Design review of a minibinder against an Acetatifactor YbjN domain-containing protein

The target was a YbjN domain-containing protein from Acetatifactor, or possibly one domain of it: MTNIQAKAKIGQYLKEHFIRHQEDEDDGISRYTILYKGCENCPDKVLEACIWFYPDVMECRVYYNCNGAQWCRESGHRGELMRLLNFCNARVWICMDDGEGGALYRPGYLYTPRFYITEDDCFDITLTTMIPLDFYEMAPLETEDYITAACPELMDRLSIPVFSVLLGKASAEQAIGRVKEELFGESGQA

The starting binder had 66 residues: GKSGLSQREKDELEREFLAAGPKTPRQAELKTAIVNTVRIAKAARYSVVRRALEEIILESVAEYNA

In silico complex, binder last:
Amino acid sequence: MTNIQAKAKIGQYLKEHFIRHQEDEDDGISRYTILYKGCENCPDKVLEACIWFYPDVMECRVYYNCNGAQWCRESGHRGELMRLLNFCNARVWICMDDGEGGALYRPGYLYTPRFYITEDDCFDITLTTMIPLDFYEMAPLETEDYITAACPELMDRLSIPVFSVLLGKASAEQAIGRVKEELFGESGQA
Amino acid sequence: GKSGLSQREKDELEREFLAAGPKTPRQAELKTAIVNTVRIAKAARYSVVRRALEEIILESVAEYNA
Repeated sequence: MTNIQAKAKIGQYLKEHFIRHQEDEDDGISRYTILYKGCENCPDKVLEACIWFYPDVMECRVYYNCNGAQWCRESGHRGELMRLLNFCNARVWICMDDGEGGALYRPGYLYTPRFYITEDDCFDITLTTMIPLDFYEMAPLETEDYITAACPELMDRLSIPVFSVLLGKASAEQAIGRVKEELFGESGQA
Repeated sequence: GKSGLSQREKDELEREFLAAGPKTPRQAELKTAIVNTVRIAKAARYSVVRRALEEIILESVAEYNA
């Protein structure tokens, strides 16, 4: 599958599911930008996702917009947030075998998102994932659900512990305990 | 939730816009888009997608009535 074919196929999926998107190019790389408005948990109730179509891989990034980015830039608590994100990188995965309850957020063998704060003036708290185009060709529906729905859903759910730390309302350890409780179903283990 | 459309509200919008009599070509387009978007939102598994579709529905209804 070429990146031109992958972009057309993702674009068709977005249109069929009525997901509004903008199209542009970034240094010769085709990109979609999607705004998820009305999110339950995140600041401003908006998430932004971008999908880049490189020759052999697509990259999806999801990040908090507006106030979320500004609070990260202005916070004295980014060190505690990095401890939380380190835990998320080690333990928070997306498994698309949900049967009835949506995505599972425990270790699985398919999808390992990465979490970080960008370092180039924006300080965007970011989920990123990269999908080989050959894998997309082999598993199109699962890949489409993963990048357009499961990834932004996870970022919305993580926003509560993320901003509790960033705004100084919780320690990294308290926020890790909340992640374990809400995503893994573990109670009483902070 | 409070910022979205309940299942009952989505059902009511679907019934209303299926019965609507559009007076302009733009209203006819919006009628079709509203009905289709409501049906997709009812079937959406992920809250982030469902909520985004509900925002589009509300924007489209507002434009229809403008």

The binder's third helix lay against target Arg20, the stretch from Tyr36 to Glu40, and a target helix bearing Ala149 to Glu153. The binder's preceding loop also met that helix, while its second helix rested on target Phe18.

All structures and outcomes here were computed, and none was measured in a laboratory. Each round edited the reference, meaning the best design so far. Residues belong to the binder unless identified as the target's.

In round 1, the binder with aspartate in place of Ser47, glycine in place of Val48 and aspartate in place of Glu59 was a far weaker predicted hit than the reference. It had no reliable pose. In helix 3, the backbones of Ser47 and Val48 had hydrogen-bonded to target Glu153, Val48 had nestled against target Tyr36 and Pro152, and Glu59 had paired with target Arg20. Glycine removes packing and loosens helices, and aspartate has less reach than glutamate, but no edit could be blamed alone.

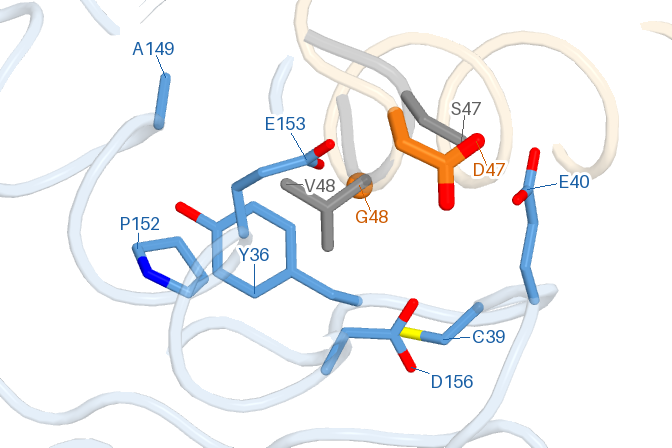
Gly48 and Asp47 laid onto the earlier pose near target Tyr36 and Glu153, with old side chains gray, new ones orange and target residues blue. Only one of the repeated predictions is pictured each time, with dashes for its possible hydrogen bonds; the text counts only contacts that most of the models share.

Introduced in round 2, lysine in place of Arg51 was predicted to be neutral for binding, and the reference stayed. This helix 3 position traded a salt bridge with target Glu40 for one with target Asp156, which may have compensated.

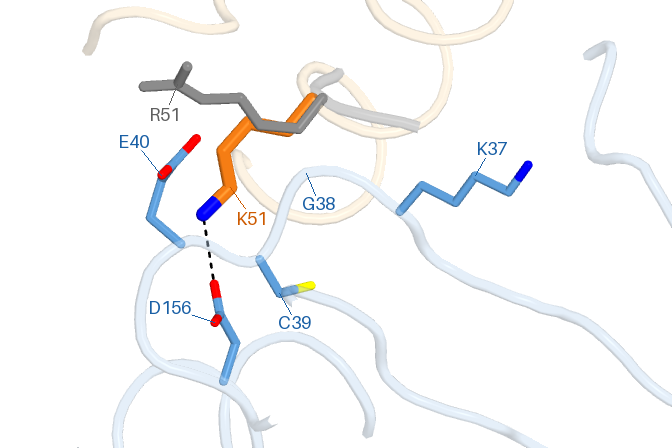
Lysine in place of Arg51, with target Gly38, Glu40 and Asp156.

With leucine in place of Tyr46 in round 3, the complex showed greatly impaired predicted binding. The loop tyrosine had covered target Ala149, Ala150 and Glu153, and the variant could not be placed confidently. A broad ring probably suits this surface of small side chains better than branched leucine does.

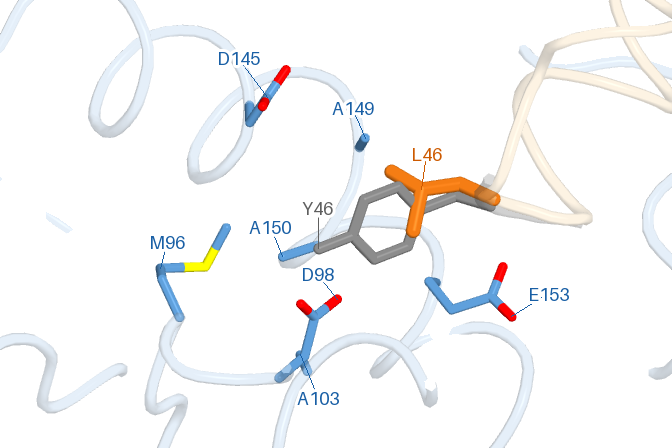
Leucine in place of Tyr46, laid onto the earlier pose near target Ala149, Ala150 and Glu153.

In round 4, alanine in place of Tyr46, arginine in place of Ala52 and tyrosine in place of Glu55 gave a far weaker predicted hit. No dependable pose emerged. In helix 3, Ala52 had sat against target Tyr36 and shared a backbone hydrogen bond with target Lys37, which Glu55 also touched. Arginine may have crowded that close approach, although losing the Tyr46 ring could have sufficed.

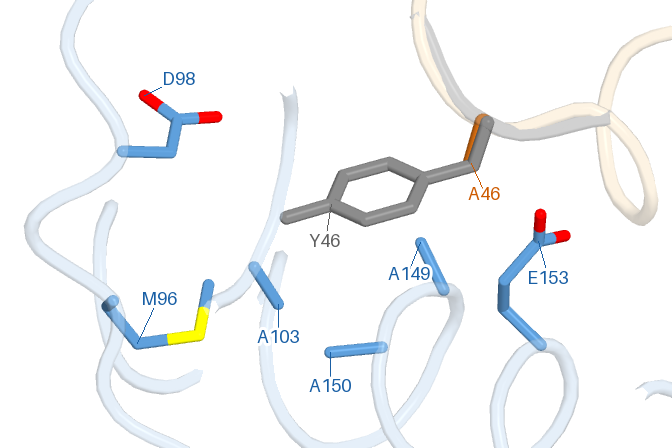
Alanine in place of Tyr46, laid onto the earlier pose near target Ala149 and Ala150.

Introduced in round 5, isoleucine in place of Asn36, arginine in place of Ser47 and glutamine in place of Glu59 were a setback for predicted binding. The pose became uncertain. Asn36 in helix 2 had touched target Phe18. Serine often caps the start of a helix, where arginine is less suitable, and glutamine cannot form the salt bridge to target Arg20. Any of these changes might have contributed.

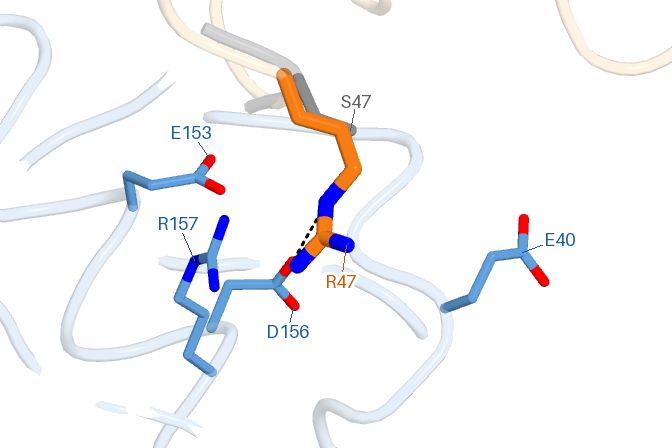
Arginine in place of Ser47, with target Glu153, Asp156 and Arg157.

With glutamine in place of Ile56 in round 6, the complex showed greatly improved predicted binding, and this variant became the reference. Isoleucine had simply leaned from helix 3 onto target Arg20. Glutamine kept that contact and hydrogen-bonded to the backbone of target Phe18 and Arg20, so its amide probably satisfied polar groups that a hydrocarbon could not. Ser60 also gained a hydrogen bond to target Arg20, while Ile40 lost its packing against target Phe18.

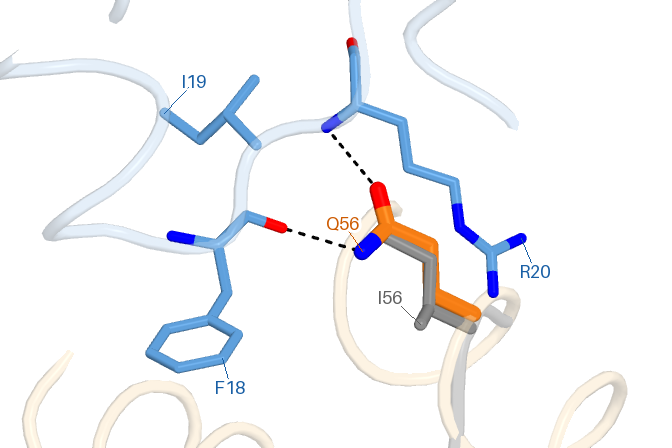
Glutamine in place of Ile56, with target Phe18, Ile19 and Arg20.

In round 7, the binder with leucine in place of Ile40, asparagine in place of Arg45 and lysine in place of Val48 was a far weaker predicted hit. Its placement was unresolved. Ile40 in helix 2 had met target His17, and loop residue Arg45 had only grazed the target. Forcing lysine's charge against target Tyr36 and Pro152 was a plausible cause, though it was not tested alone.

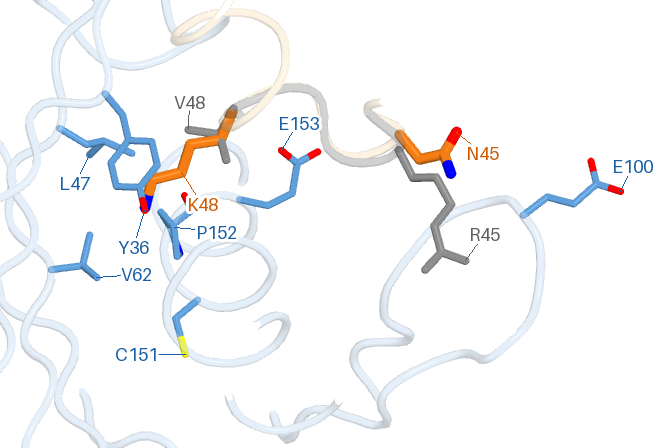
Lys48 and Asn45 laid onto the earlier pose near target Tyr36, Glu100 and Pro152.

Introduced in round 8, serine in place of Thr37 and arginine in place of Gln56 were a large setback for predicted binding. In helix 2, serine kept little of threonine's contact with target Phe18. Arginine still bonded to that residue's backbone, but lost the bond to target Arg20 and brought a like charge close to it. The Ser60 hydrogen bond also went. Repulsion and poorer packing could both have mattered.

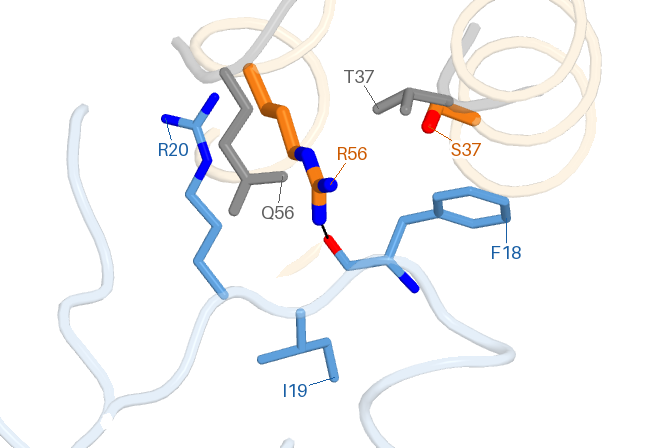
Arg56 and Ser37 beside target Phe18, Ile19 and Arg20.

With glutamine in place of Ser3, tryptophan in place of Val48 and histidine in place of Arg51 in round 9, modelled binding was greatly impaired. No trustworthy pose remained. Loop residue Ser3 had only brushed target Gly38. Tryptophan may have been too large for valine's space beside target Tyr36 and Pro152, although histidine would also be a poor partner for target Glu40.

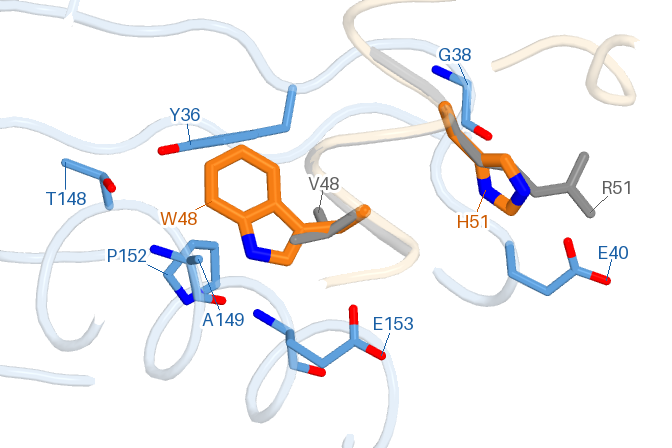
Trp48 and His51 laid onto the earlier pose near target Tyr36, Glu40 and Pro152.

In round 10, the binder with glycine in place of Val49 was a far weaker predicted hit. Valine had rested on target Ala149, and without it the pose was uncertain. Lost packing, a more flexible start to helix 3, or both could explain this.

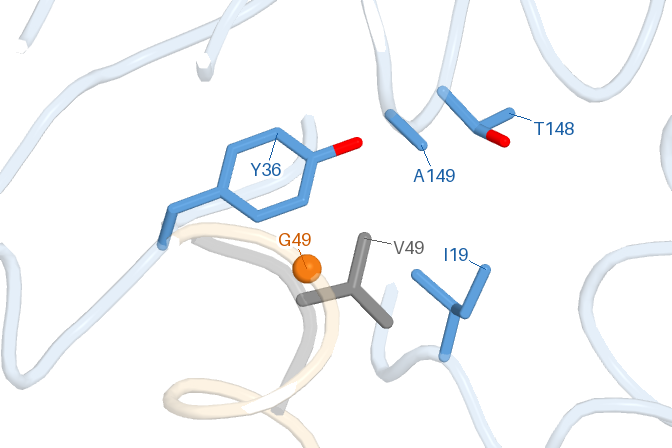
Glycine in place of Val49, with target Thr148 and Ala149.

Introduced in round 11, lysine in place of Arg45, isoleucine in place of Val48 and tyrosine in place of Glu55 were neutral for predicted binding and were not kept. Isoleucine preserved valine's contacts and also reached target Cys39 and Asp156. Lys45 stayed peripheral and Tyr55 lay against target Lys37, which lost its backbone bond to Ala52 and its salt bridge to Glu59. Gains and losses may have cancelled.

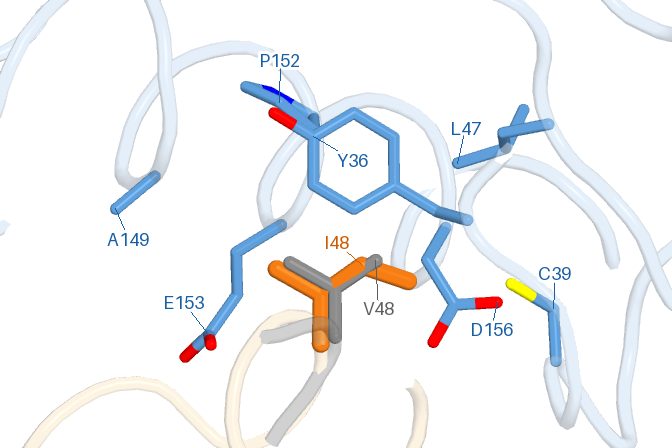
Isoleucine in place of Val48, with target Tyr36, Cys39, Pro152 and Asp156.

With glutamine in place of both Arg51 and Glu59 in round 12, the complex showed greatly impaired predicted binding. Position 51 lost its salt bridge to target Glu40, position 59 exchanged bridges to target Arg20 and Lys37 for a hydrogen bond to the former, and the Ala52 backbone bond disappeared. Removing charge pairs at both positions probably loosened helix 3, but their shares were not separated.

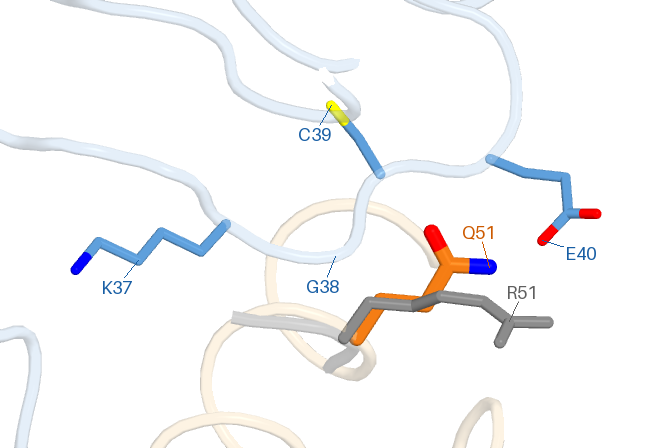
Glutamine in place of Arg51, with target Lys37 through Glu40.

In round 13, the binder with leucine in place of Ala33 and valine in place of Glu55 was a stronger predicted hit and became the reference. Leucine reached from helix 2 to target Phe18, where alanine had made no steady contact, and Ile40 regained that ring. Valine kept position 55 against target Lys37. Added nonpolar packing was a reasonable explanation, with the credit belonging to the pair.

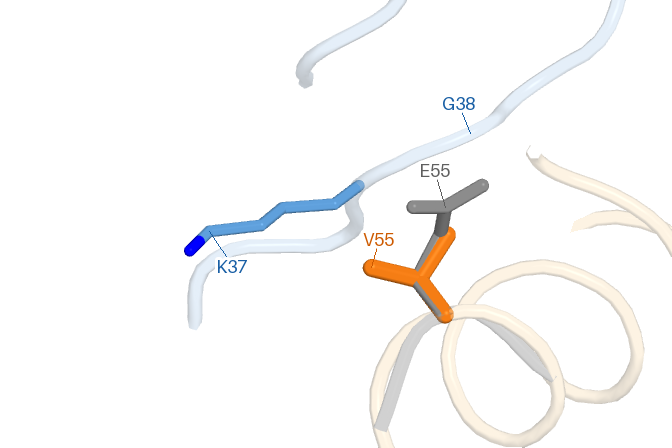
Valine in place of Glu55, with target Lys37 and Gly38.

Introduced in round 14, isoleucine in place of Gly4, serine in place of Thr32 and alanine in place of Ile40 improved predicted binding, and all were carried forward. Loop residue Ile4 only skimmed target Gly38, and position 32 in helix 2 stayed off the interface. Ala40 kept target Phe18 but not His17, while Leu33, Thr37 and Leu53 lost their packing against that phenylalanine. The contacts did not explain the gain.

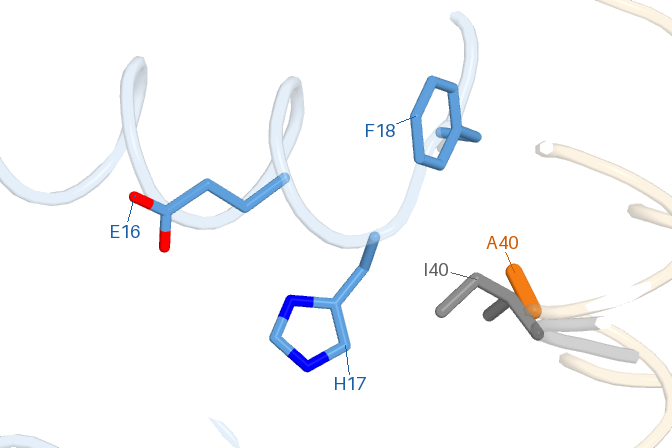
Alanine in place of Ile40, with target His17 and Phe18.

With methionine in place of Arg45, phenylalanine in place of Tyr46 and valine in place of Arg51 in round 15, predicted binding was essentially unchanged, and the reference stayed. The three positions lost hydrogen bonds to the backbone of target Gly101, Ala103 and Gly38 respectively, and the backbone bonds of Val48 and Ala52 went too. Phenylalanine preserved tyrosine's packing, suggesting that the ring mattered more than the hydroxyl. A charge at 51 appeared dispensable here.

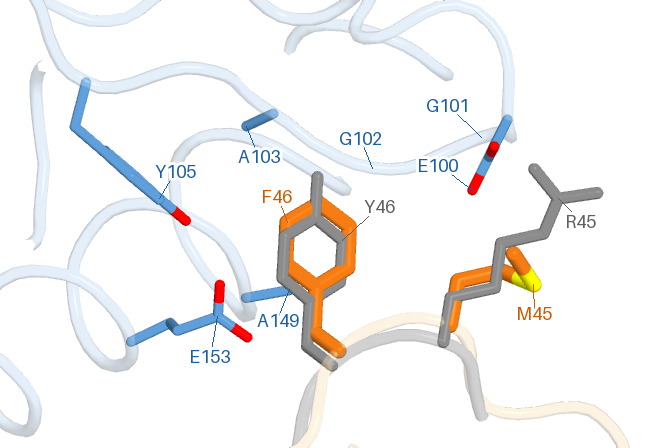
Phe46 and Met45 beside target Gly101, Ala103 and Ala149.

In round 16, the binder with aspartate in place of Asn36 and lysine in place of Arg45 was a comparable predicted hit and was not adopted. Aspartate, similar in size to asparagine, still met target Phe18, as Leu53 now did again. Lysine gave up arginine's hold on target Gly101, apparently at little cost.

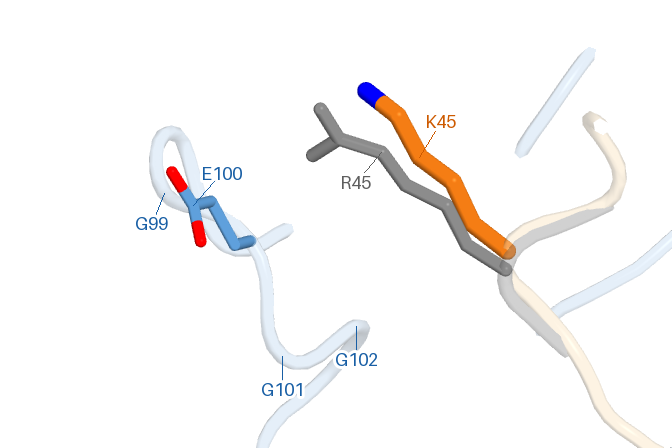
Lysine in place of Arg45, with target Gly99 through Gly102.

Introduced in round 17, tryptophan in place of Asn36 and phenylalanine in place of Thr37 were a large setback for predicted binding. Both rings met target Phe18, but Gln56 lost its bond to the backbone of target Arg20, Leu53 left target Ile19, and Tyr46 left target Gly102. Extra bulk on helix 2 may have displaced more valuable contacts.

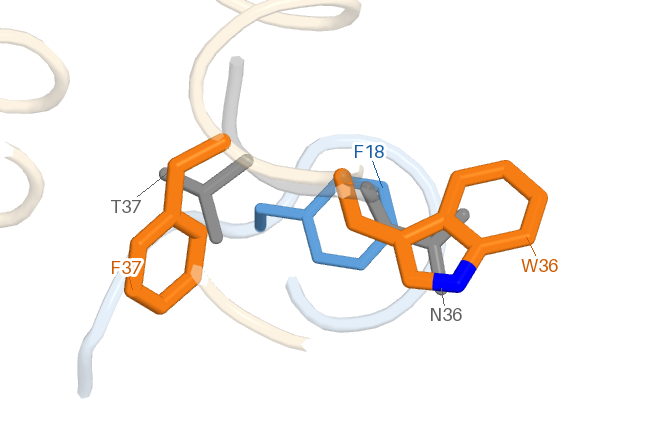
Trp36 and Phe37 beside target Phe18.

The best design came from round 14 and was predicted to bind far better than the start. It carried Ile4, Ser32, Leu33, Ala40, Val55 and Gln56: GKSILSQREKDELEREFLAAGPKTPRQAELKSLIVNTVRAAKAARYSVVRRALEVQILESVAEYNA

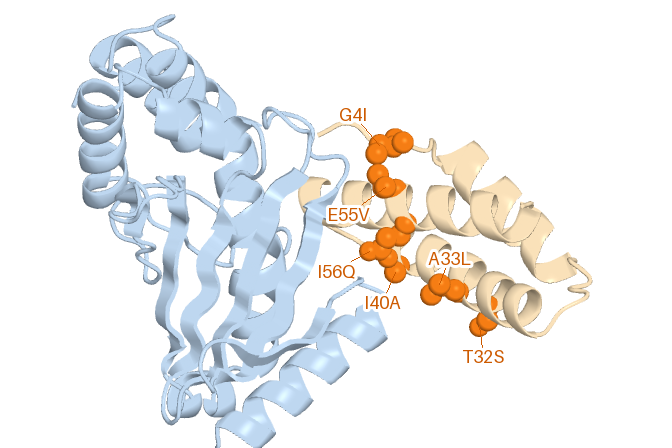
The final complex, with the target pale blue, the binder pale orange and side chains that differ from the start as orange spheres.

The predictions favored an interface carried by helix 3 and the loop before it. Single edits gave the clearest support for tyrosine at 46 and valine at 49 against the target helix around Ala149, and for glutamine at 56 bonding to the backbone of target Phe18 and Arg20. Combined edits suggested that phenylalanine also served at 46, and pointed to valine or isoleucine at 48, a small residue at 52, and glutamate at 59 facing target Arg20 and Lys37. Positions 45, 51 and 55 accepted more variety.

The predictions argued against removing the ring at 46 or placing glycine early in helix 3. With less certainty, since the edits came in groups, they also disfavored charge or great bulk at 48, a positive charge at 56, and large aromatic side chains at both 36 and 37 beside target Phe18.